Student: The target is PurS, a subunit of phosphoribosylformylglycinamidine synthase from Actinomycetota.

Target sequence: MRVVVSITRKDGLSDPEGATTAKALRQLGYPVGEVHFGRTITLEVDAADAAAARAAATDMCTRLLANPVIEDFTVFVSEGEAVR

Starting minibinder: SLEMQIVGLVAGIMEGIDSGVILARAKGLSIDKLNEIYEKVDSAVFEFVEKGADEKYIIKKLEKIAEELSEEIEDIKNQ

A model of the two together, with the target as the first chain:
């Protein structure tokens, strides 16, 4: 199953990439407010169903992929046409 | 441009921290030093964005932080 993980800074924490990018965009004349950076991780999970894939991906984020001090994550499972 | 260099340095350091977290956690190692490096980047960016610090000064600070990150990554690899 294809899983997409979105990882972002926790609300209320500073975002250095967002802050410097917002400043640069405003100096170029773009009317932007806050800019927030994140990352997307796309992976294949060999699981019996979508619930199992989501649980495995959530465990991967909790134990490995996300920084638990400064980040939140969301897990999306794509129910693709082919599973084998 | 100096500002684009700052944007690029910050992006590169943050990507390196993200990769370092995965590497350290895969080895069961602490991420405390990586989080300290994050705090240094945050502080430097605050000086630049909120205090209007000189661009060349900020670039030099970020370059030192990038060196510190590289050393930590090597330490993690060698554990």
């Amino acid at each position: 199953m294809r899983v997409v993980v979105s990882i972002t800074r926790k609300d209320g924490l500073s975002d250095p990439e967002g802050a410097t990018t917002a400043k640069a965009l405003r100096q170029l004349g773009y009317p932007v407010g806050e800019v927030h950076f994140g990352r997307t991780i796309t992976l294949e999970v060999d699981a019996a169903d979508a619930a199992a894939a989501r649980a495995a991906a959530t465990d991967m984020c909790t134990r490995l992929l996300a920084n638990p001090v400064i980040e939140d994550f969301t897990v999306f499972v794509s129910e693709g046409e082919a599973v084998r | 441009s100096l500002e684009m260099q700052i944007v690029g340095l910050v992006a590169g350091i943050m990507e390196g921290i993200d990769s370092g977290v995965i590497l350290a956690r895969a080895k069961g190692l602490s991420i405390d030093k990586l989080n300290e490096i994050y705090e240094k980047v945050d502080s430097a960016v605050f000086e630049f964005v909120e205090k209007g610090a000189d661009e060349k000064y900020i670039i030099k600070k970020l370059e030192k932080i990038a060196e510190e990150l590289s050393e930590e990554i090597e330490d993690i690899k060698n554990q």

All structures and binding effects here are predictions, not measurements, and may be mistaken.

What does Tyr38→Ala/Asp42→Tyr do in the binder's second helix?

Tutor: Predicted affinity falls sharply, so the starting design remains our reference. Tyr38 lies against target Arg9, Pro16 and Ile70 and hydrogen-bonds to the Ser14 backbone, whereas alanine makes no lasting contact. Tyr42 touches target Ser14 and Pro16 but lacks the aspartate's hydrogen bond to Ser14. Either loss could matter.

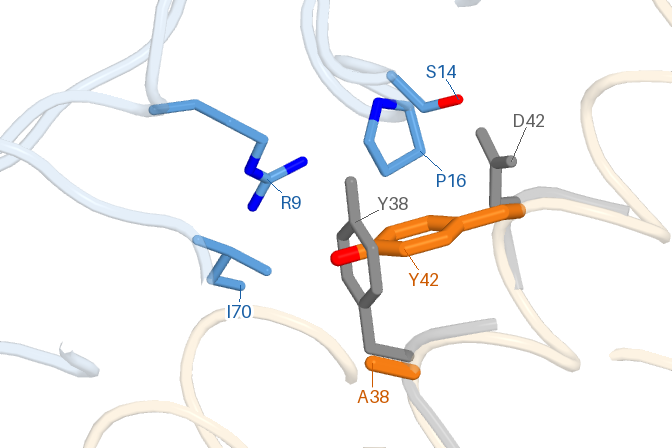
Binder Tyr38→Ala/Asp42→Tyr beside target Arg9, Ser14, Pro16 and Ile70, with old side chains gray, new ones orange and target residues blue. Here and below, any dashes link polar atoms that lie close in one sampled model; the text goes by what most predictions agree on, which may be fewer bonds.

Student: What about Val7→Arg, in the first helix?

Tutor: Predicted affinity hardly moves, and the reference stays. Arginine keeps valine's contact with target Thr20 and reaches Ala24, but binder Glu3 loses Ala24, perhaps making it an even trade.

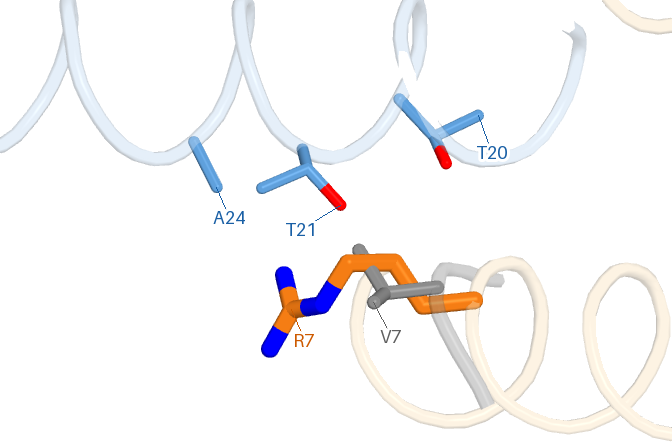
Binder Val7→Arg beside target Thr20, Thr21 and Ala24.

Student: And Glu3→Asp/Phe48→Trp?

Tutor: Binding is predicted to stay about level, so neither is kept. The shorter Asp3 largely withdraws from target Ala24 and Gln27. Trp48, in the second helix, retains contact with target Lys23, adds Thr20 and hydrogen-bonds to Lys23 through its backbone. A loss and a gain may cancel.

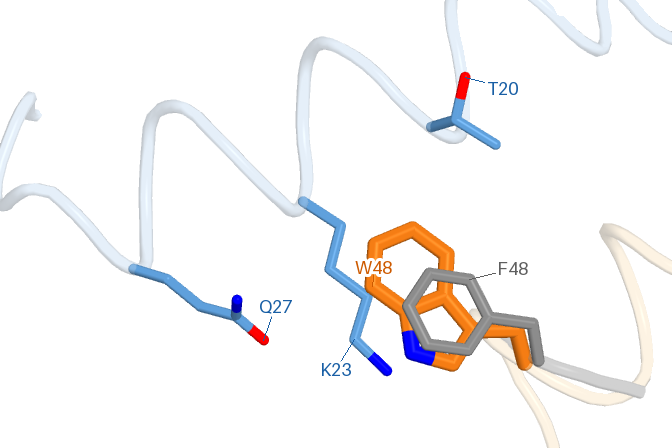
Binder Phe48→Trp beside target Thr20, Lys23 and Gln27.

Student: How does Asn35→Lys fare?

Tutor: It is predicted to weaken binding greatly and is dropped. Asn35, in the second helix, hydrogen-bonds to target Asn67 and touches Val69. With lysine there is no reliable bound arrangement, so its contacts cannot be interpreted.

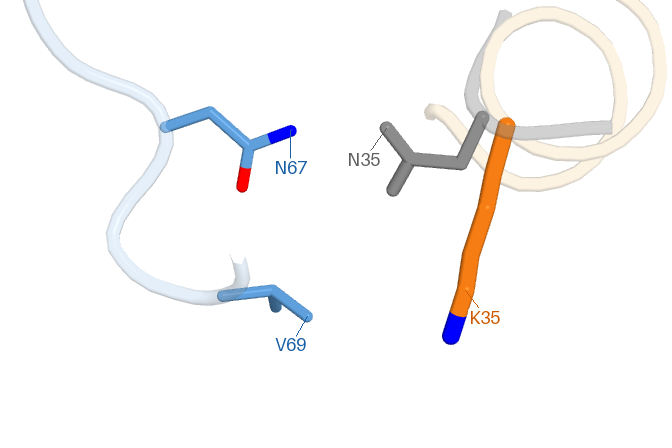
Binder Asn35→Lys beside target Asn67 and Val69.

Student: And Asn35→Met?

Tutor: Predicted affinity is essentially unchanged, as is the reference. Methionine rests against target Asn67 and Val69 without the hydrogen bond. That bond therefore seems replaceable, and since methionine is also long, lysine's difficulty may be its charge.

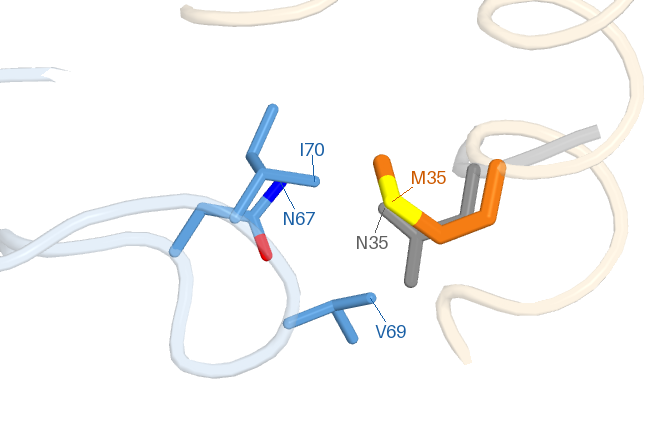
Binder Asn35→Met beside target Asn67, Val69 and Ile70.

Student: What happens with Arg25→Gln/Phe48→Tyr?

Tutor: Predicted affinity rises, and this becomes the reference. Arg25, in the first helix, hydrogen-bonds to the target backbone at Thr62, Arg63 and Ala66. Glutamine bonds to the backbone at Leu64 and Ala66, so a neutral amide can also serve this patch. Tyr48 keeps target Lys23 and adds Thr20. The mutations arrive together, so neither can take sole credit.

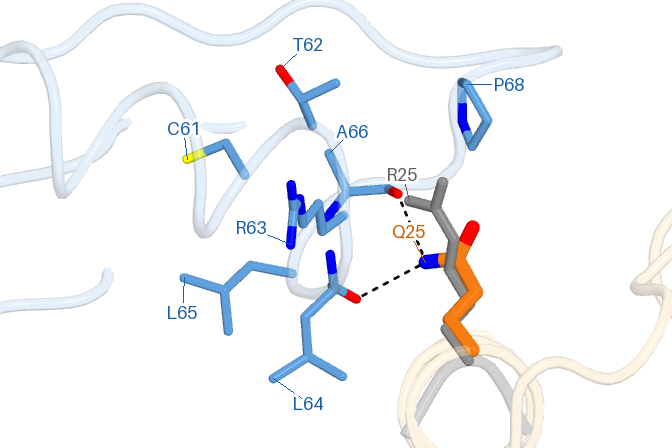
Binder Arg25→Gln beside target Cys61 through Ala66 and Pro68.

Student: What does Glu3→Met do?

Tutor: It leaves predicted binding much the same and is not adopted. Near the start of the first helix, methionine covers target Ala24 and Gln27 just as glutamate does, suggesting that the charge is unimportant there.

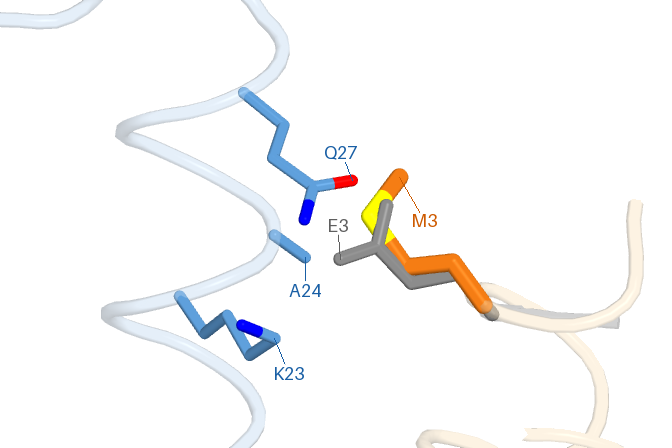
Binder Glu3→Met beside target Lys23, Ala24 and Gln27.

Student: And Glu3→Met/Asp42→Ser?

Tutor: The pair is predicted to strengthen binding, and both enter the reference. Met3 again covers target Ala24 and Gln27, while Ser42 preserves the hydrogen bond to target Ser14. Since Met3 alone changes little, serine appears to make the difference, at least alongside it. A neutral hydroxyl may cost less to shield from water than a carboxylate.

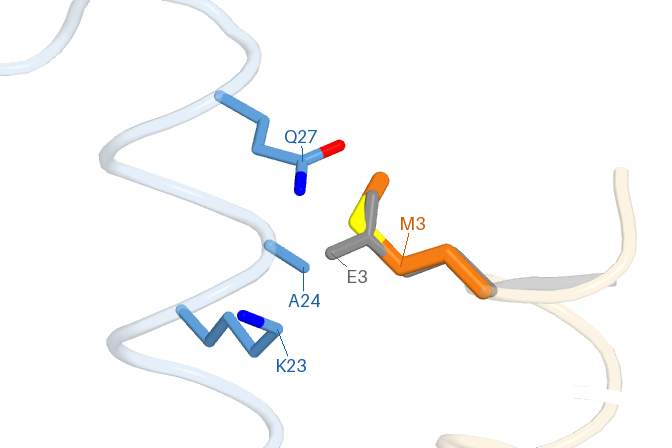
Binder Glu3→Met beside target Lys23, Ala24 and Gln27.

Student: How about Ala26→Lys, in the first helix?

Tutor: Predicted affinity drops steeply, so alanine stays. Both side chains only graze target Leu64, and the contacts do not explain the drop.

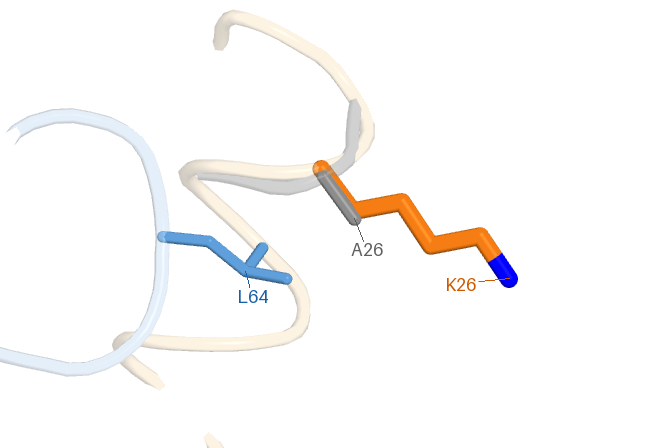
Binder Ala26→Lys beside target Leu64.

Student: What comes of Val7→Thr/Val45→Leu?

Tutor: This design is predicted to diminish binding substantially and is set aside. Thr7 has little contact with target Thr20. Leu45, in the second helix, still meets target Pro16 and Thr20, but binder Val49 loses Thr20. The nonpolar cover around that threonine seems to loosen, though either mutation could be responsible.

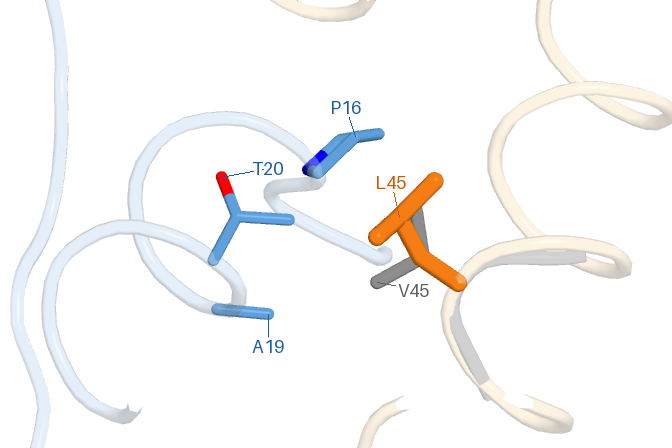
Binder Val45→Leu beside target Pro16, Ala19 and Thr20.

Student: And Ile31→Trp, in the loop between the helices?

Tutor: Predicted affinity falls a long way, and isoleucine remains. It only brushes target Asn67 and Pro68, while tryptophan sits against Pro68. However, binder Gln25 loses its bond to target Ala66, Asn35 loses Val69, and Tyr38 loses Arg9. The large ring may push its neighbors out of position.

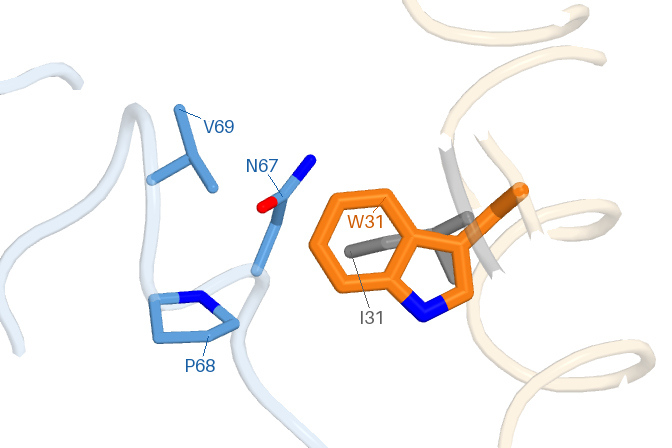
Binder Ile31→Trp beside target Asn67, Pro68 and Val69.

Student: What about Gln25→Met/Ala26→Trp?

Tutor: Together they are predicted to weaken binding markedly, so the reference holds. Met25 touches target Arg63, Leu64 and Pro68, and Trp26 leans on Leu64, but glutamine's hydrogen bonds to the backbone vanish. Their loss, the bulk at 26, or both may outweigh the extra packing.

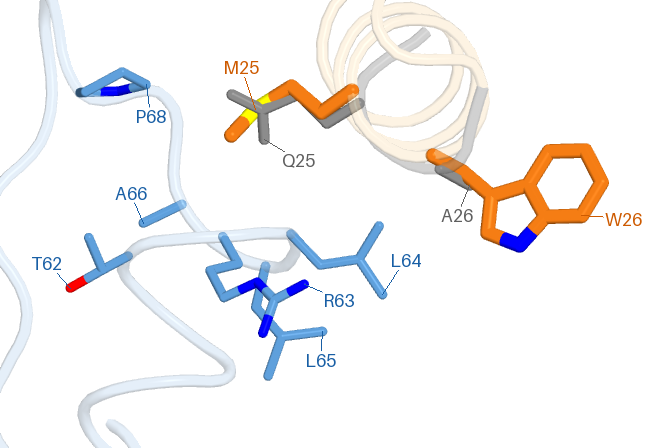
Binder Gln25→Met/Ala26→Trp beside target Thr62 through Ala66 and Pro68.

Student: And Val7→Ile/Gln25→Gly?

Tutor: Predicted affinity falls heavily, and neither is retained. Ile7 meets target Thr20 as valine does. Gly25 scarcely reaches target Leu64 and gives up the hydrogen bonds, and glycine tends to destabilize helices. It is the likelier cause, though it is not tested alone.

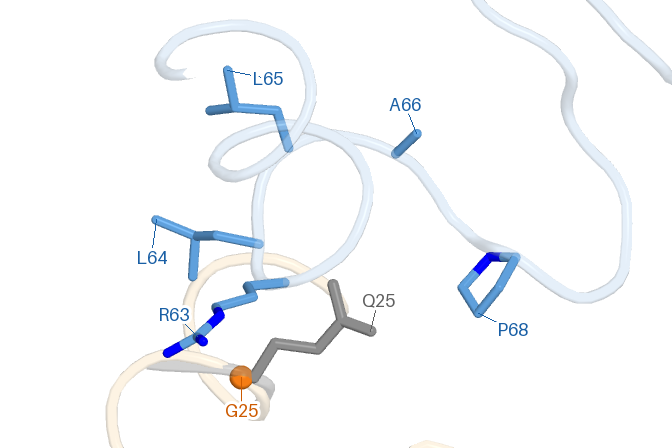
Binder Gln25→Gly beside target Arg63 through Ala66 and Pro68.

Student: What does Ala11→Asn do, in the first helix?

Tutor: It is predicted to boost binding and joins the reference. Alanine hardly reaches target Glu17, whereas asparagine settles against it, although binder Tyr38 loses target Arg9. A somewhat longer polar side chain plausibly suits the glutamate, even with no hydrogen bond evident.

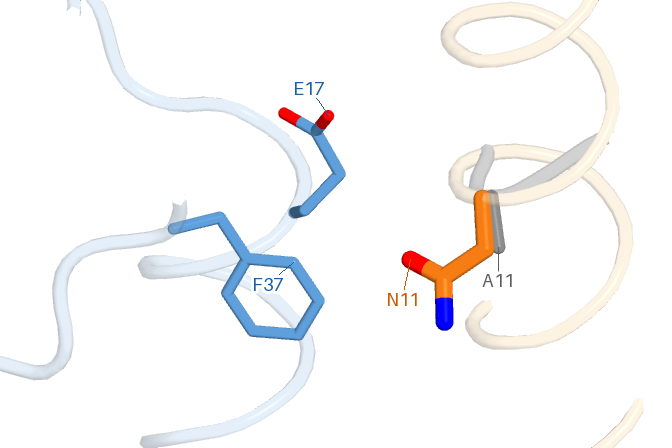
Binder Ala11→Asn beside target Glu17 and Phe37.

Student: How does Gln25→Ala/Val49→Tyr compare?

Tutor: Predicted affinity falls far below the reference, which stands. Ala25 touches target Leu64 without bonding to the backbone. Tyr49, in the second helix, gains a hydrogen bond to target Arg26 but gives up Thr20, and binder Asn11 loses target Glu17. Every design lacking the hydrogen bonds at 25 fares poorly, though each carries a second mutation.

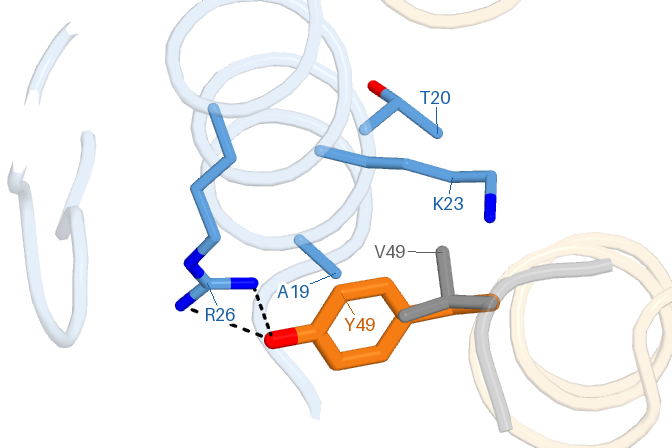
Binder Val49→Tyr beside target Ala19, Thr20, Lys23 and Arg26.

Student: And Asp18→Trp/Val41→Trp?

Tutor: They are predicted to diminish binding severely and are discarded. Trp18, in the first helix, bonds to the target's Leu65 backbone but forfeits aspartate's salt bridge to Arg39. Trp41, in the second, extends from target Pro16 to Glu17, while binder Val7, Val10 and Asn11 lose their usual partners Thr20, Pro16 and Glu17. Both crowding and the missing charge could contribute.

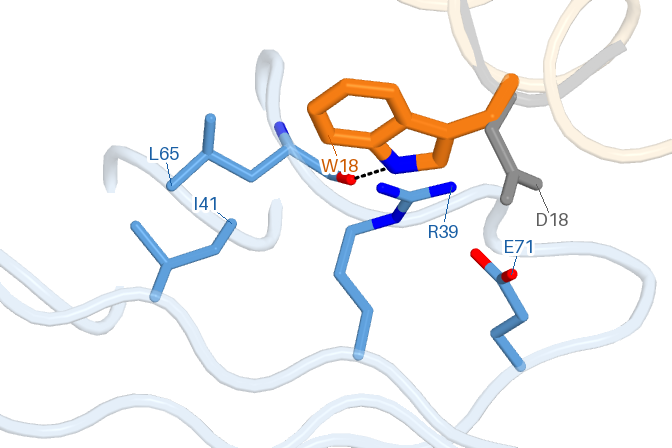
Binder Asp18→Trp beside target Arg39, Ile41, Leu65 and Glu71.

Student: What about Val21→Tyr, in the first helix?

Tutor: There is a large fall in predicted affinity, so valine stays. Both residues contact target Asn67, but with tyrosine, binder Asn11 loses target Glu17 and Gln25 loses its bond to Leu64. The ring probably shifts the helix.

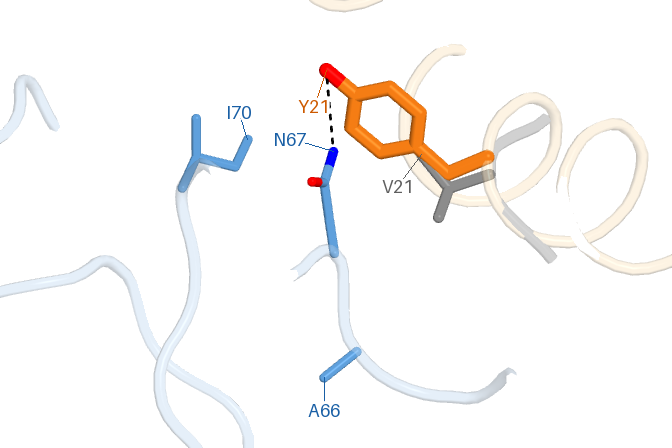
Binder Val21→Tyr beside target Ala66, Asn67 and Ile70.

Student: And Asp18→Glu?

Tutor: Predicted affinity holds roughly steady, and aspartate is kept. Both acids form a salt bridge with target Arg39 and lie near the like-charged Glu71. Glutamate also approaches target Glu17, so its extra reach may bring repulsion that offsets any benefit.

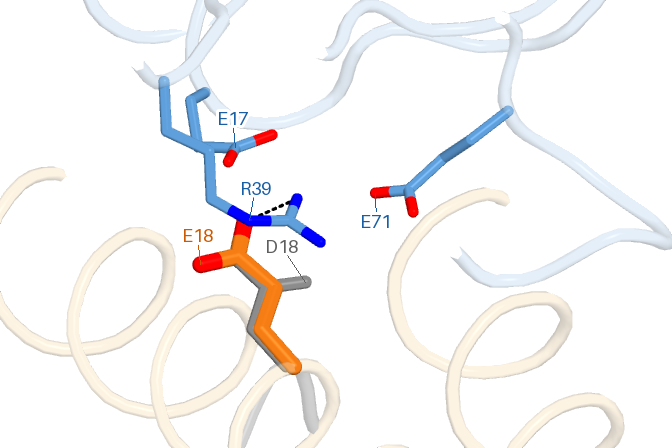
Binder Asp18→Glu beside target Glu17, Arg39 and Glu71.

Student: Which design comes out best overall?

Tutor: The one carrying Glu3→Met/Ala11→Asn/Arg25→Gln/Asp42→Ser/Phe48→Tyr. It is predicted to bind far more strongly than the start, with a confidently modelled interface.

Its sequence is: SLMMQIVGLVNGIMEGIDSGVILAQAKGLSIDKLNEIYEKVSSAVFEYVEKGADEKYIIKKLEKIAEELSEEIEDIKNQ

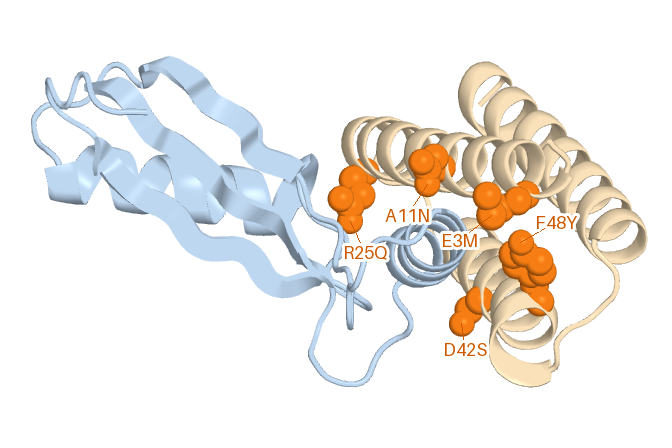
The whole final complex, with the target pale blue, the binder pale orange and side chains that differ from the start shown as orange spheres.

Student: So what does this target want from a binder?

Tutor: The predictions favor compact nonpolar side chains over target Pro16 and Thr20, supplied by binder valines 7, 10, 41, 45 and 49, though 7 tolerates arginine. Aromatic rings fit at 38, against target Pro16 and Ile70, and at 48, against Thr20 and Lys23.

Around these, they favor a small neutral hydrogen-bonding residue at 42 for target Ser14, asparagine at 11 for Glu17, an acid at 18 for Arg39, and a hydrogen-bond donor at 25 for the backbone around Ala66. Position 35 accepts asparagine or methionine, and position 3 is permissive.

They disfavor lysine at 26 or 35 and large rings at 21 or 31. Evidence from paired mutations also cautions against enlarging 41, 45 or 49, or removing the hydrogen bonds at 25. Here, a new contact from a bulky side chain often comes at the expense of existing ones nearby.